# Fitting a minibinder to an IclR-type helix-turn-helix domain

The surface covered by the binder was a largely nonpolar patch on the target's first helix, bordered by positively charged side chains from farther along the chain. The target was an HTH iclR-type domain-containing protein from Syntrophorhabdus sp. PtaB.Bin047, possibly just one domain of it, and the binder was a three-helix protein of 90 residues. All structures and effects on binding described here were computed predictions, not measurements.

Target sequence: MEQKKQRDYTIEVVDNAVTILLALGVPEYIQLSLKEISTTLNISSNITFRVLKTLEKRQLVEEVNGKWQVLPRTLSSPIPLPFSHDR

Starting binder: SFREIAQEAYEILIRKVPDPEARRAARRVYERELAENEEEAERLIAAAEADSGGGGEEDAEARLEIIYEVVFELLADLVAAIRLVLRRRQ

Backbone model:
Amino acid sequence: MEQKKQRDYTIEVVDNAVTILLALGVPEYIQLSLKEISTTLNISSNITFRVLKTLEKRQLVEEVNGKWQVLPRTLSSPIPLPFSHDR
Amino acid sequence: SFREIAQEAYEILIRKVPDPEARRAARRVYERELAENEEEAERLIAAAEADSGGGGEEDAEARLEIIYEVVFELLADLVAAIRLVLRRRQ
Repeated sequence: MEQKKQRDYTIEVVDNAVTILLALGVPEYIQLSLKEISTTLNISSNITFRVLKTLEKRQLVEEVNGKWQVLPRTLSSPIPLPFSHDR
Repeated sequence: SFREIAQEAYEILIRKVPDPEARRAARRVYERELAENEEEAERLIAAAEADSGGGGEEDAEARLEIIYEVVFELLADLVAAIRLVLRRRQ
């Protein structure tokens, strides 16, 4: 009963984290504000903020000028983003 | 447990990524890094429990928070592997 509710909450938190991580690296959504992430992904602002802060604590994302973006560690390679256009 | 949450996270991620090559890349990283991330979580939990000096519900919540943080690190490595594969296709 209570364990089932805890497990359902765990699945939701993980699902939201996966969704945010996948979105922030895509060219269309490479830098998004908290509100943009919440609205675009249909995840509440409270949950979105909490997931982003957890990722930030582990140095996986950063907030710059109100926009959230993934850090190079999350990209697995130090290759600059525009590199793929010509090479 | 760490492995239960990590496995759930891995399965959720794979369902969102239909590309077979990207799935293989993510699986390879997951299998390679799972044990190391589990050891890291266990070290962080042990350190946190030594500071608190006892069991109880606060220790269980702290343990779970550490597990999520390490699982999220592992997820980020999987996503990075997926993106590398998908980038080659553009």

At the outset, the binder's first helix laid Ile12, Leu13 and Lys16 against target Val18. Its third helix set Phe72 against target Ala17, Thr54 and Leu55, and Val79 against target Leu21 and Leu22. Binder Glu40, Glu69 and Glu73 formed salt bridges at the basic border. Each round mutated the current lead, the best binder so far, and was judged against it.

## Round 1

Glutamate 69 to aspartate, alanine 80 to glycine and alanine 81 to leucine, all in helix 3, left predicted affinity about the same. Glu69 had formed a salt bridge with target Lys57, whereas the shorter Asp69 paired with target Arg58. Gly80 gave up contacts with target Leu75 and Ser76, and position 81 stayed clear of the target. The binder shifted, and its Glu40 lost a bridge to Arg58. The starting design remained the current lead.

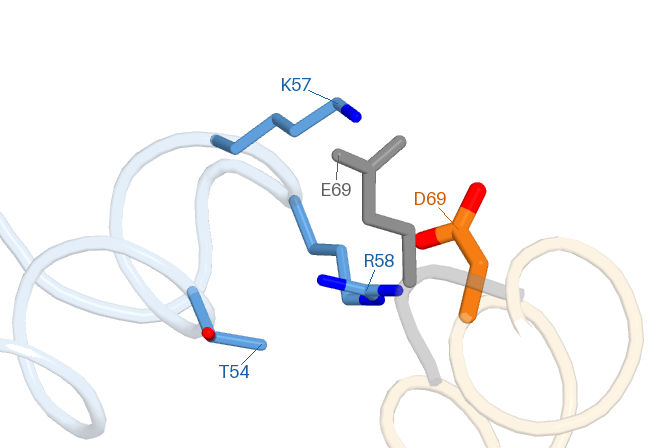
Glutamate 69 to aspartate beside target Thr54, Lys57 and Arg58, with the old side chain gray, the new one orange and target residues blue. These views use one predicted model apiece and draw its polar contacts as dashes; the text follows the consensus of the predictions, so the two can differ.

## Round 2

Leucine 13 to tyrosine was predicted to destabilize the complex. From helix 1, Leu13 had rested against target Val18 and Leu22, but the variant could not be placed reliably. A large ring with a polar tip may have fitted poorly against these aliphatic side chains. Leucine was retained.

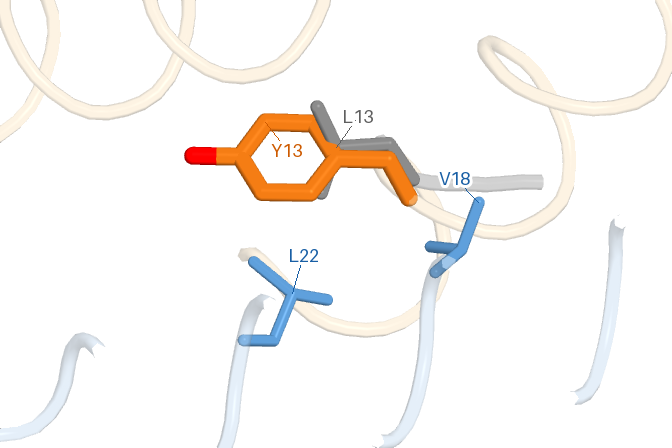
Leucine 13 to tyrosine, with target Val18 and Leu22.

## Round 3

With leucine 13 to alanine, computed binding hardly moved. Ala13 still touched target Val18 but no longer reached Leu22, and binder Ala80 lost contact with target Leu75. Position 13 thus seemed to tolerate a smaller side chain more readily than a bulkier one. The mutation was not adopted.

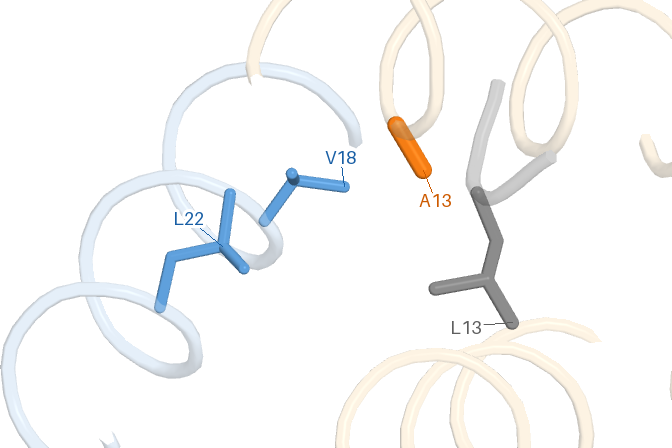
Leucine 13 to alanine, with target Val18 and Leu22.

## Round 4

Leucine 44 to glutamate, in helix 2, was predicted to stabilize the complex. Leucine had only grazed target Arg58, while glutamate formed a salt bridge with it, a plausible source of the gain. Binder Tyr68 also picked up a contact with target Val13, and binder Glu69 one with target Thr54. This variant became the current lead.

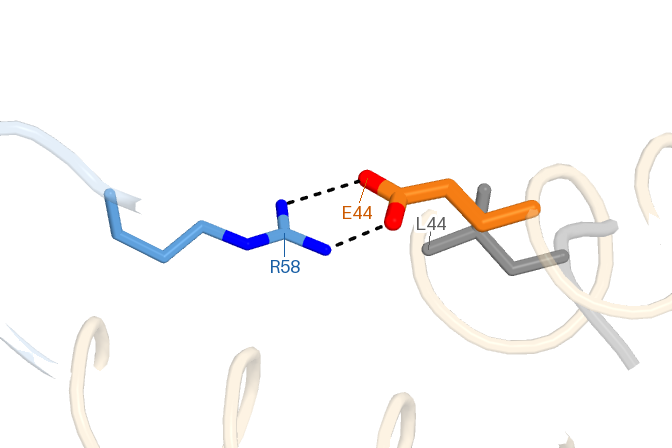
Leucine 44 to glutamate, with target Arg58.

## Round 5

On changing glutamate 69 to tyrosine, predicted affinity fell sharply. In the current lead, Glu69 lay against target Thr54 and bridged both Lys57 and Arg58. Tyrosine removed the negative charge and added bulk, either of which could explain why no dependable binding arrangement emerged. Glutamate stayed.

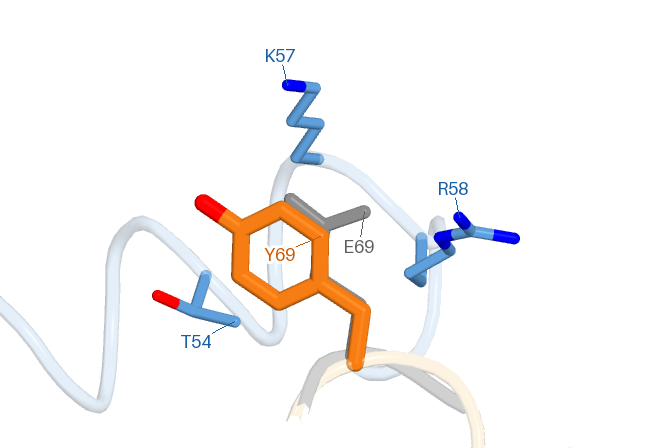
Glutamate 69 to tyrosine, overlaid on the earlier design's pose, with target Thr54, Lys57 and Arg58.

## Round 6

Glutamine 7 to arginine in helix 1 and aspartate 77 to asparagine in helix 3 together made computed binding go up. Neither position touched the target consistently, before or after. Elsewhere, binder Arg87 gained a contact with target Glu28, and binder Glu8 lost one with target Ile11. These small changes did not clearly explain the improvement. Both mutations entered the current lead.

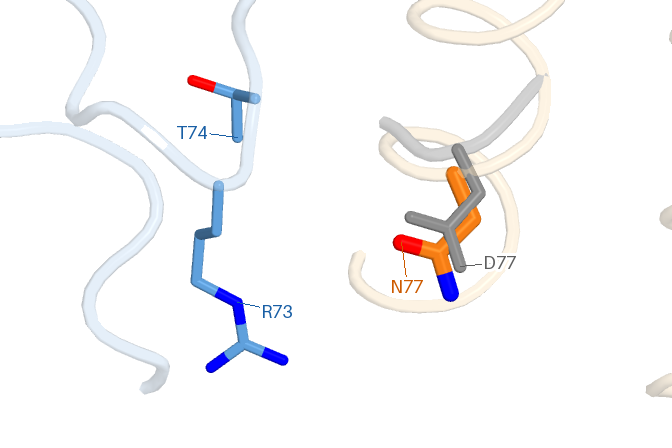
Aspartate 77 to asparagine, with target Arg73 and Thr74.

## Round 7

Glutamate 8 to arginine, leucine 13 to isoleucine, glutamate 69 to tyrosine and arginine 87 to tyrosine were together predicted to destabilize the complex severely. The variant had no reliable placement. The mutations removed the charges that had paired binder Glu8 with target Arg7, Glu69 with target Lys57 and Arg58, and Arg87 with target Glu28. Because Tyr69 had been very costly alone, little could be inferred about the other three. All were discarded.

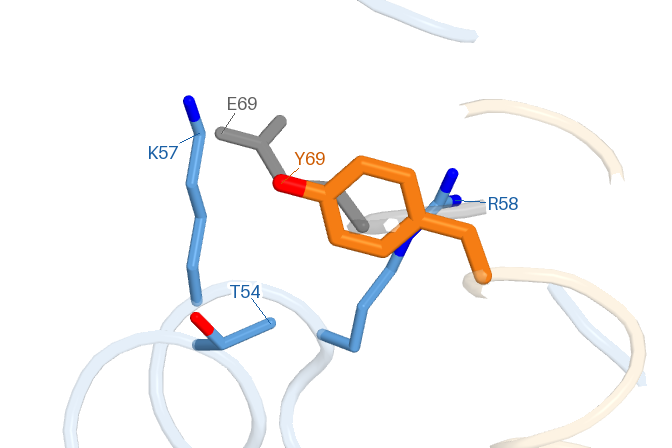
Glutamate 69 to tyrosine, with target Thr54, Lys57 and Arg58.

## Round 8

After glutamate 8 to glutamine, alanine 9 to glutamate and asparagine 77 to glycine, computed binding went down steeply. How this variant would sit was uncertain. Gln8 lacked the charge to bridge target Arg7, and Glu9 put a carboxylate where alanine had touched nonpolar target Val14. Gly77, replacing a residue without lasting target contact, may have loosened helix 3. The causes could not be separated, and the set was dropped.

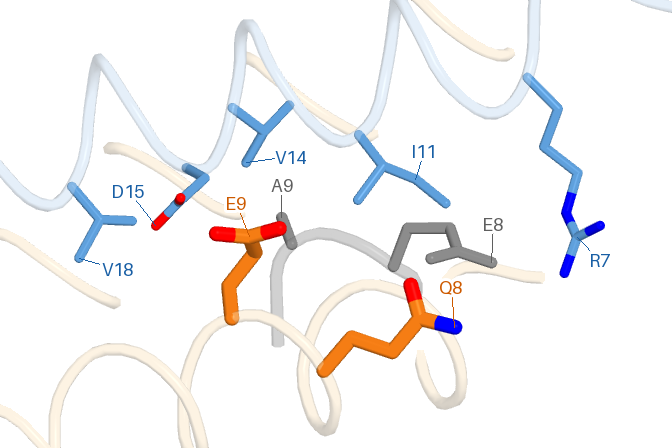
Alanine 9 to glutamate and glutamate 8 to glutamine, with target Arg7, Ile11, Val14, Asp15 and Val18.

## Round 9

Glutamate 69 to leucine brought a large fall in predicted affinity. Leu69 still lay against target Thr54 and Arg58, but both salt bridges disappeared, and binder Phe72 lost contact with target Val13 and Val51. A new bridge from binder Glu65 to target Lys57 did not make up the difference. Since leucine is close to glutamate in size, the result suggested that charge mattered here. The current lead was kept.

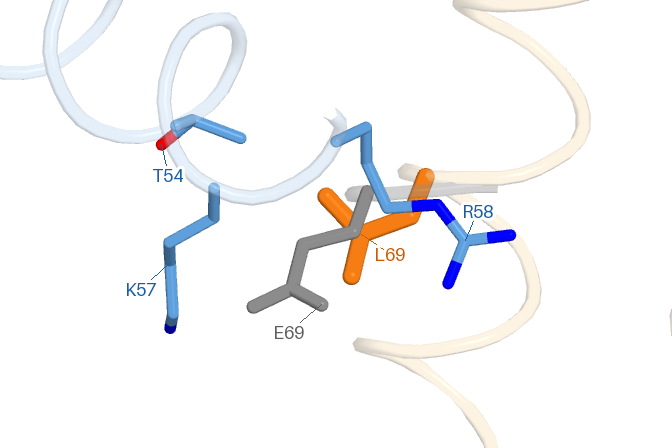
Glutamate 69 to leucine, with target Thr54, Lys57 and Arg58.

## Round 10

Glutamate 44 to alanine, leucine 75 to phenylalanine, alanine 80 to leucine and arginine 83 to histidine sent computed binding far down. No trustworthy arrangement was found. The binder lost the side chains that had bridged target Arg58 (Glu44) and hydrogen-bonded to the backbone of target Gly25 (Arg83). Added bulk may also have crowded position 75, against target Val18 and Leu21, or position 80, near target Leu75. None of the four was kept.

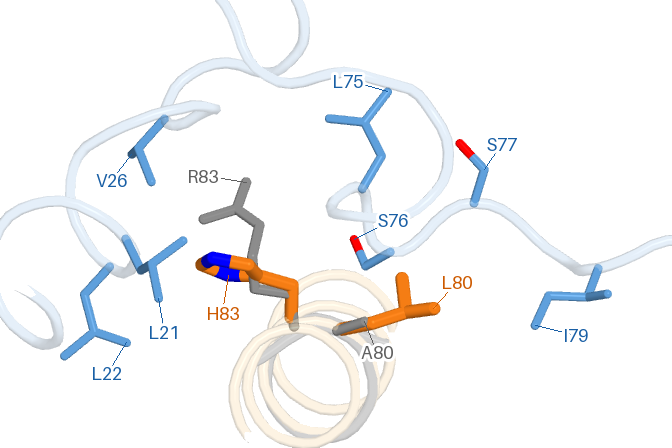
Arginine 83 to histidine and alanine 80 to leucine, overlaid on the earlier design's pose, with target residues including Leu21, Leu22, Val26 and Leu75.

## Round 11

When glutamate 8 to aspartate was paired with glutamate 69 to valine, predicted affinity fell a long way. Asp8 preserved the bridge to target Arg7 and touched Ile11. Val69, like leucine before it, contacted target Thr54 and Arg58 without salt bridges, making it the likelier cause, although binder Arg87 also lost its bridge to target Glu28. The pair was set aside.

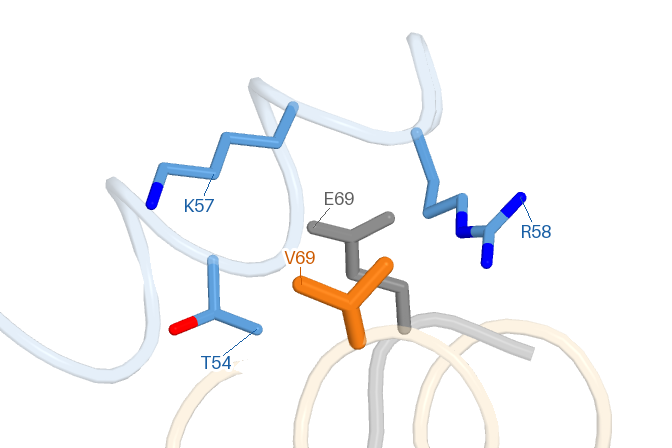
Glutamate 69 to valine, with target Thr54, Lys57 and Arg58.

## Round 12

The combination of alanine 9 to valine, glutamate 40 to aspartate, phenylalanine 72 to tyrosine and glutamate 73 to leucine was predicted to destabilize the complex. Val9 still touched target Val14. The binder shifted, however, and Tyr72 kept target Thr54 and Leu55 while losing Val13, Ala17 and Val51. Binder positions 40, 44 and 73 all lost their bridges to target Arg58, with Asp40 and Leu73 meeting the target's tail (Leu81 to Phe83) instead. The new packing was apparently a poor exchange, and the current lead stood.

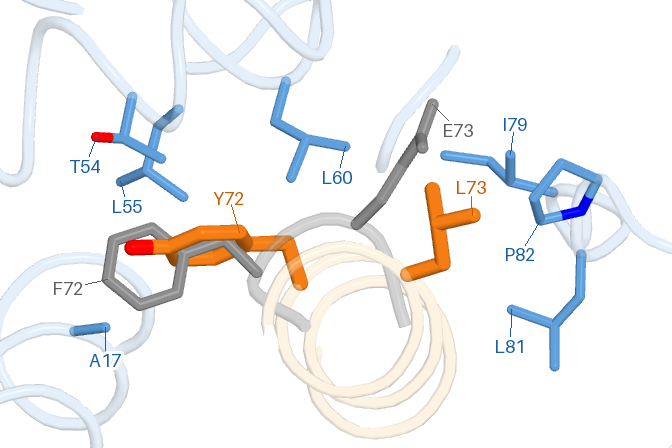
Phenylalanine 72 to tyrosine and glutamate 73 to leucine, with target residues including Ala17, Thr54, Leu55, Leu81 and Pro82.

## Round 13

Glutamate 8 to isoleucine, isoleucine 12 to tryptophan, leucine 64 to asparagine and phenylalanine 72 to tryptophan greatly lowered predicted affinity. The variant's position on the target was unresolved. Ile8 could not bridge target Arg7, while Leu64 had only brushed target Gln6. The tryptophans may have been too large for position 12, against target Asp15 and Val18, and position 72, between the target's helices. The set was not adopted.

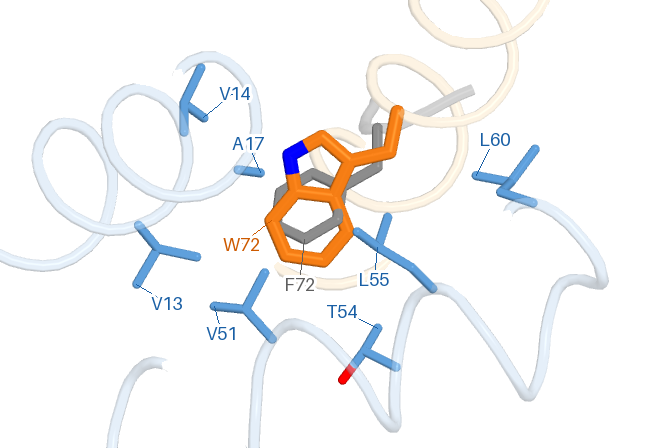
Phenylalanine 72 to tryptophan, with target residues including Val13, Ala17, Val51, Thr54 and Leu55.

## Round 14

Glutamate 36 to arginine, glutamate 44 to leucine and aspartate 59 to glycine left computed binding essentially level. Arg36 just reached target Ile79, and position 59 stayed out of contact. Binder positions 44 and 69 both lost their bridges to target Arg58. Either the other mutations compensated, or Glu44 mattered less here than round 4 had suggested. The current lead was unchanged.

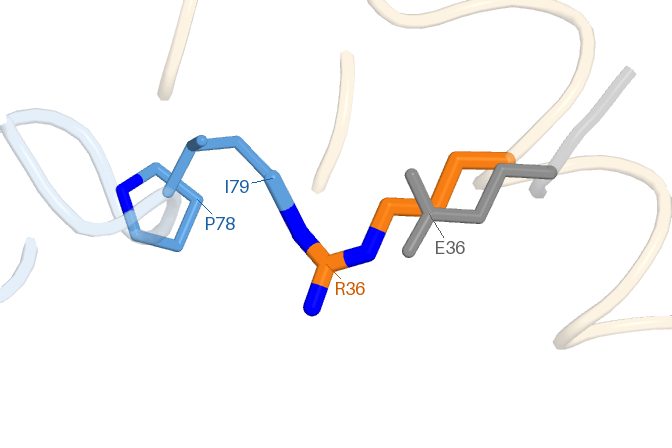
Glutamate 36 to arginine, with target Pro78 and Ile79.

## Round 15

With asparagine 37 to lysine, glutamate 61 to arginine, glutamate 65 to glutamine and leucine 86 to tyrosine, predicted affinity rose sharply. None of the old side chains had held a lasting target contact, and neither did Lys37 or Arg61. Gln65 now hydrogen-bonded to target Thr54, and Tyr86 rested on target Val26. These additions toward opposite ends of helix 3 may have outweighed binder Phe72's lost contacts with target Val13 and Val51, though no mutation was tested alone. All four joined the current lead.

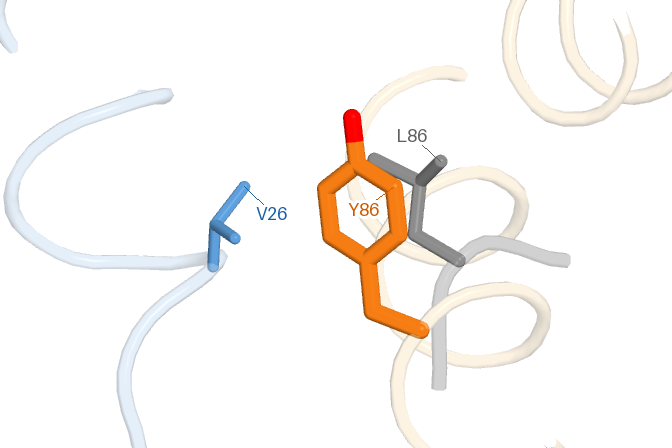
Leucine 86 to tyrosine, with target Val26.

## Round 16

Tyrosine 68 to isoleucine, leucine 78 to methionine and isoleucine 82 to valine were jointly predicted to stabilize the complex. Tyr68 had hydrogen-bonded to target Thr10 and touched Val13 and Val14, whereas Ile68 only packed against Thr10. Val82 settled onto target Val26, which isoleucine had merely grazed, and position 78 made no steady contact. Binder Phe72 regained target Val13, and binder Leu75 reached target Ala17. The smaller side chains may have let helix 3 seat better, even though binder Lys37 now lay near the like charge of target Arg73. This became the current lead.

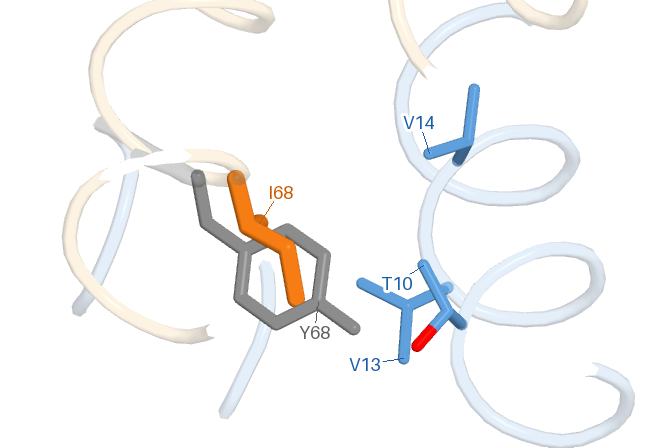
Tyrosine 68 to isoleucine, with target Thr10, Val13 and Val14.

## Round 17

Isoleucine 12 to leucine, glutamate 40 to glutamine and arginine 83 to isoleucine made computed binding go down markedly. Leu12 traded target Val18 for Val14, and neutral Gln40 could not bridge target Arg58. Ile83 left target Tyr29 and touched Val26 and Leu75. Hydrogen bonds from binder Lys16 to target Thr19 and binder Asn77 to target Arg73 also vanished. The loss of polar pairings probably contributed, and the mutations were dropped.

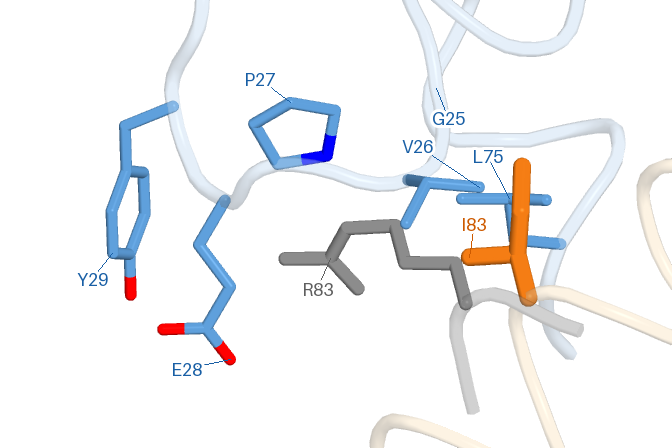
Arginine 83 to isoleucine, with target residues including Gly25, Val26, Tyr29 and Leu75.

## Round 18

Phenylalanine 72 to tryptophan, leucine 75 to serine and alanine 76 to methionine were predicted to destabilize the complex strongly. Trp72 kept most of phenylalanine's neighbors, and Met76 reached target Leu21 and Val70, but the binder shifted. Small, polar Ser75 only skimmed target Val18 and Leu21, which leucine had covered along with Ala17. Poorer packing there, crowding by the larger residues, or both could have been responsible. The current lead was retained.

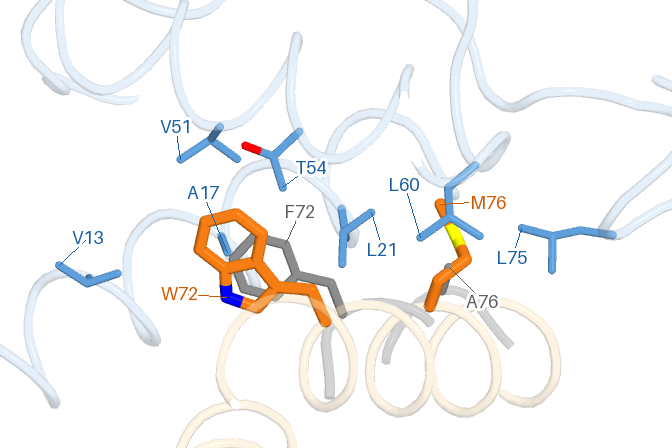
Phenylalanine 72 to tryptophan and alanine 76 to methionine, with target residues including Val13, Ala17, Leu21, Thr54 and Leu60.

## The final design and the target's preferences

The best design was that of round 16, carrying the mutations from rounds 4, 6, 15 and 16. Its interface was modelled with confidence, and its predicted affinity was far above that of the starting binder.

Final binder: SFREIAREAYEILIRKVPDPEARRAARRVYERELAEKEEEAEREIAAAEADSGGGGEEDARARLQIIIEVVFELLANMVAAVRLVYRRRQ

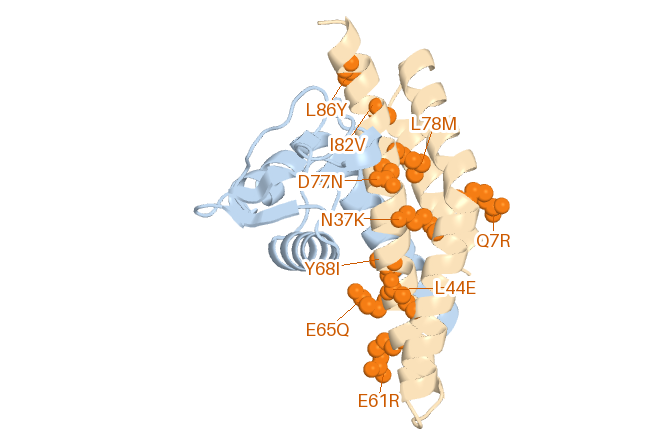
The final complex, with the target pale blue, the binder pale orange and side chains that differ from the start as orange spheres.

The predictions favored a nonpolar center of moderate bulk. Binder Phe72 lay among target Val13, Val14, Ala17, Thr54 and Leu55, while binder Ile12, Leu13, Leu75 and Val79 covered the patch around target Val18, Leu21 and Leu22. Alanine was tolerated at position 13, but tyrosine was not. Larger rings at 72 and serine at 75 appeared only in disfavored combinations.

At the basic border, the predictions favored acidic side chains, with binder Glu40, Glu44, Glu69 and Glu73 all pairing with target Arg58. The evidence was firmest at position 69, which also reached target Lys57: aspartate was tolerated in one combination, but every variant with an uncharged residue there fared far worse.

At the edges, the favored designs paired binder Lys16 with target Asp15 and Thr19, set Ile68 on target Thr10, and placed Val82, Arg83 and Tyr86 against the target's Gly25 to Tyr29 stretch, although these contributions were never isolated. Overall, the predictions favored adding contacts at the rim while avoiding extra bulk in the center and any loss of negative charge at position 69.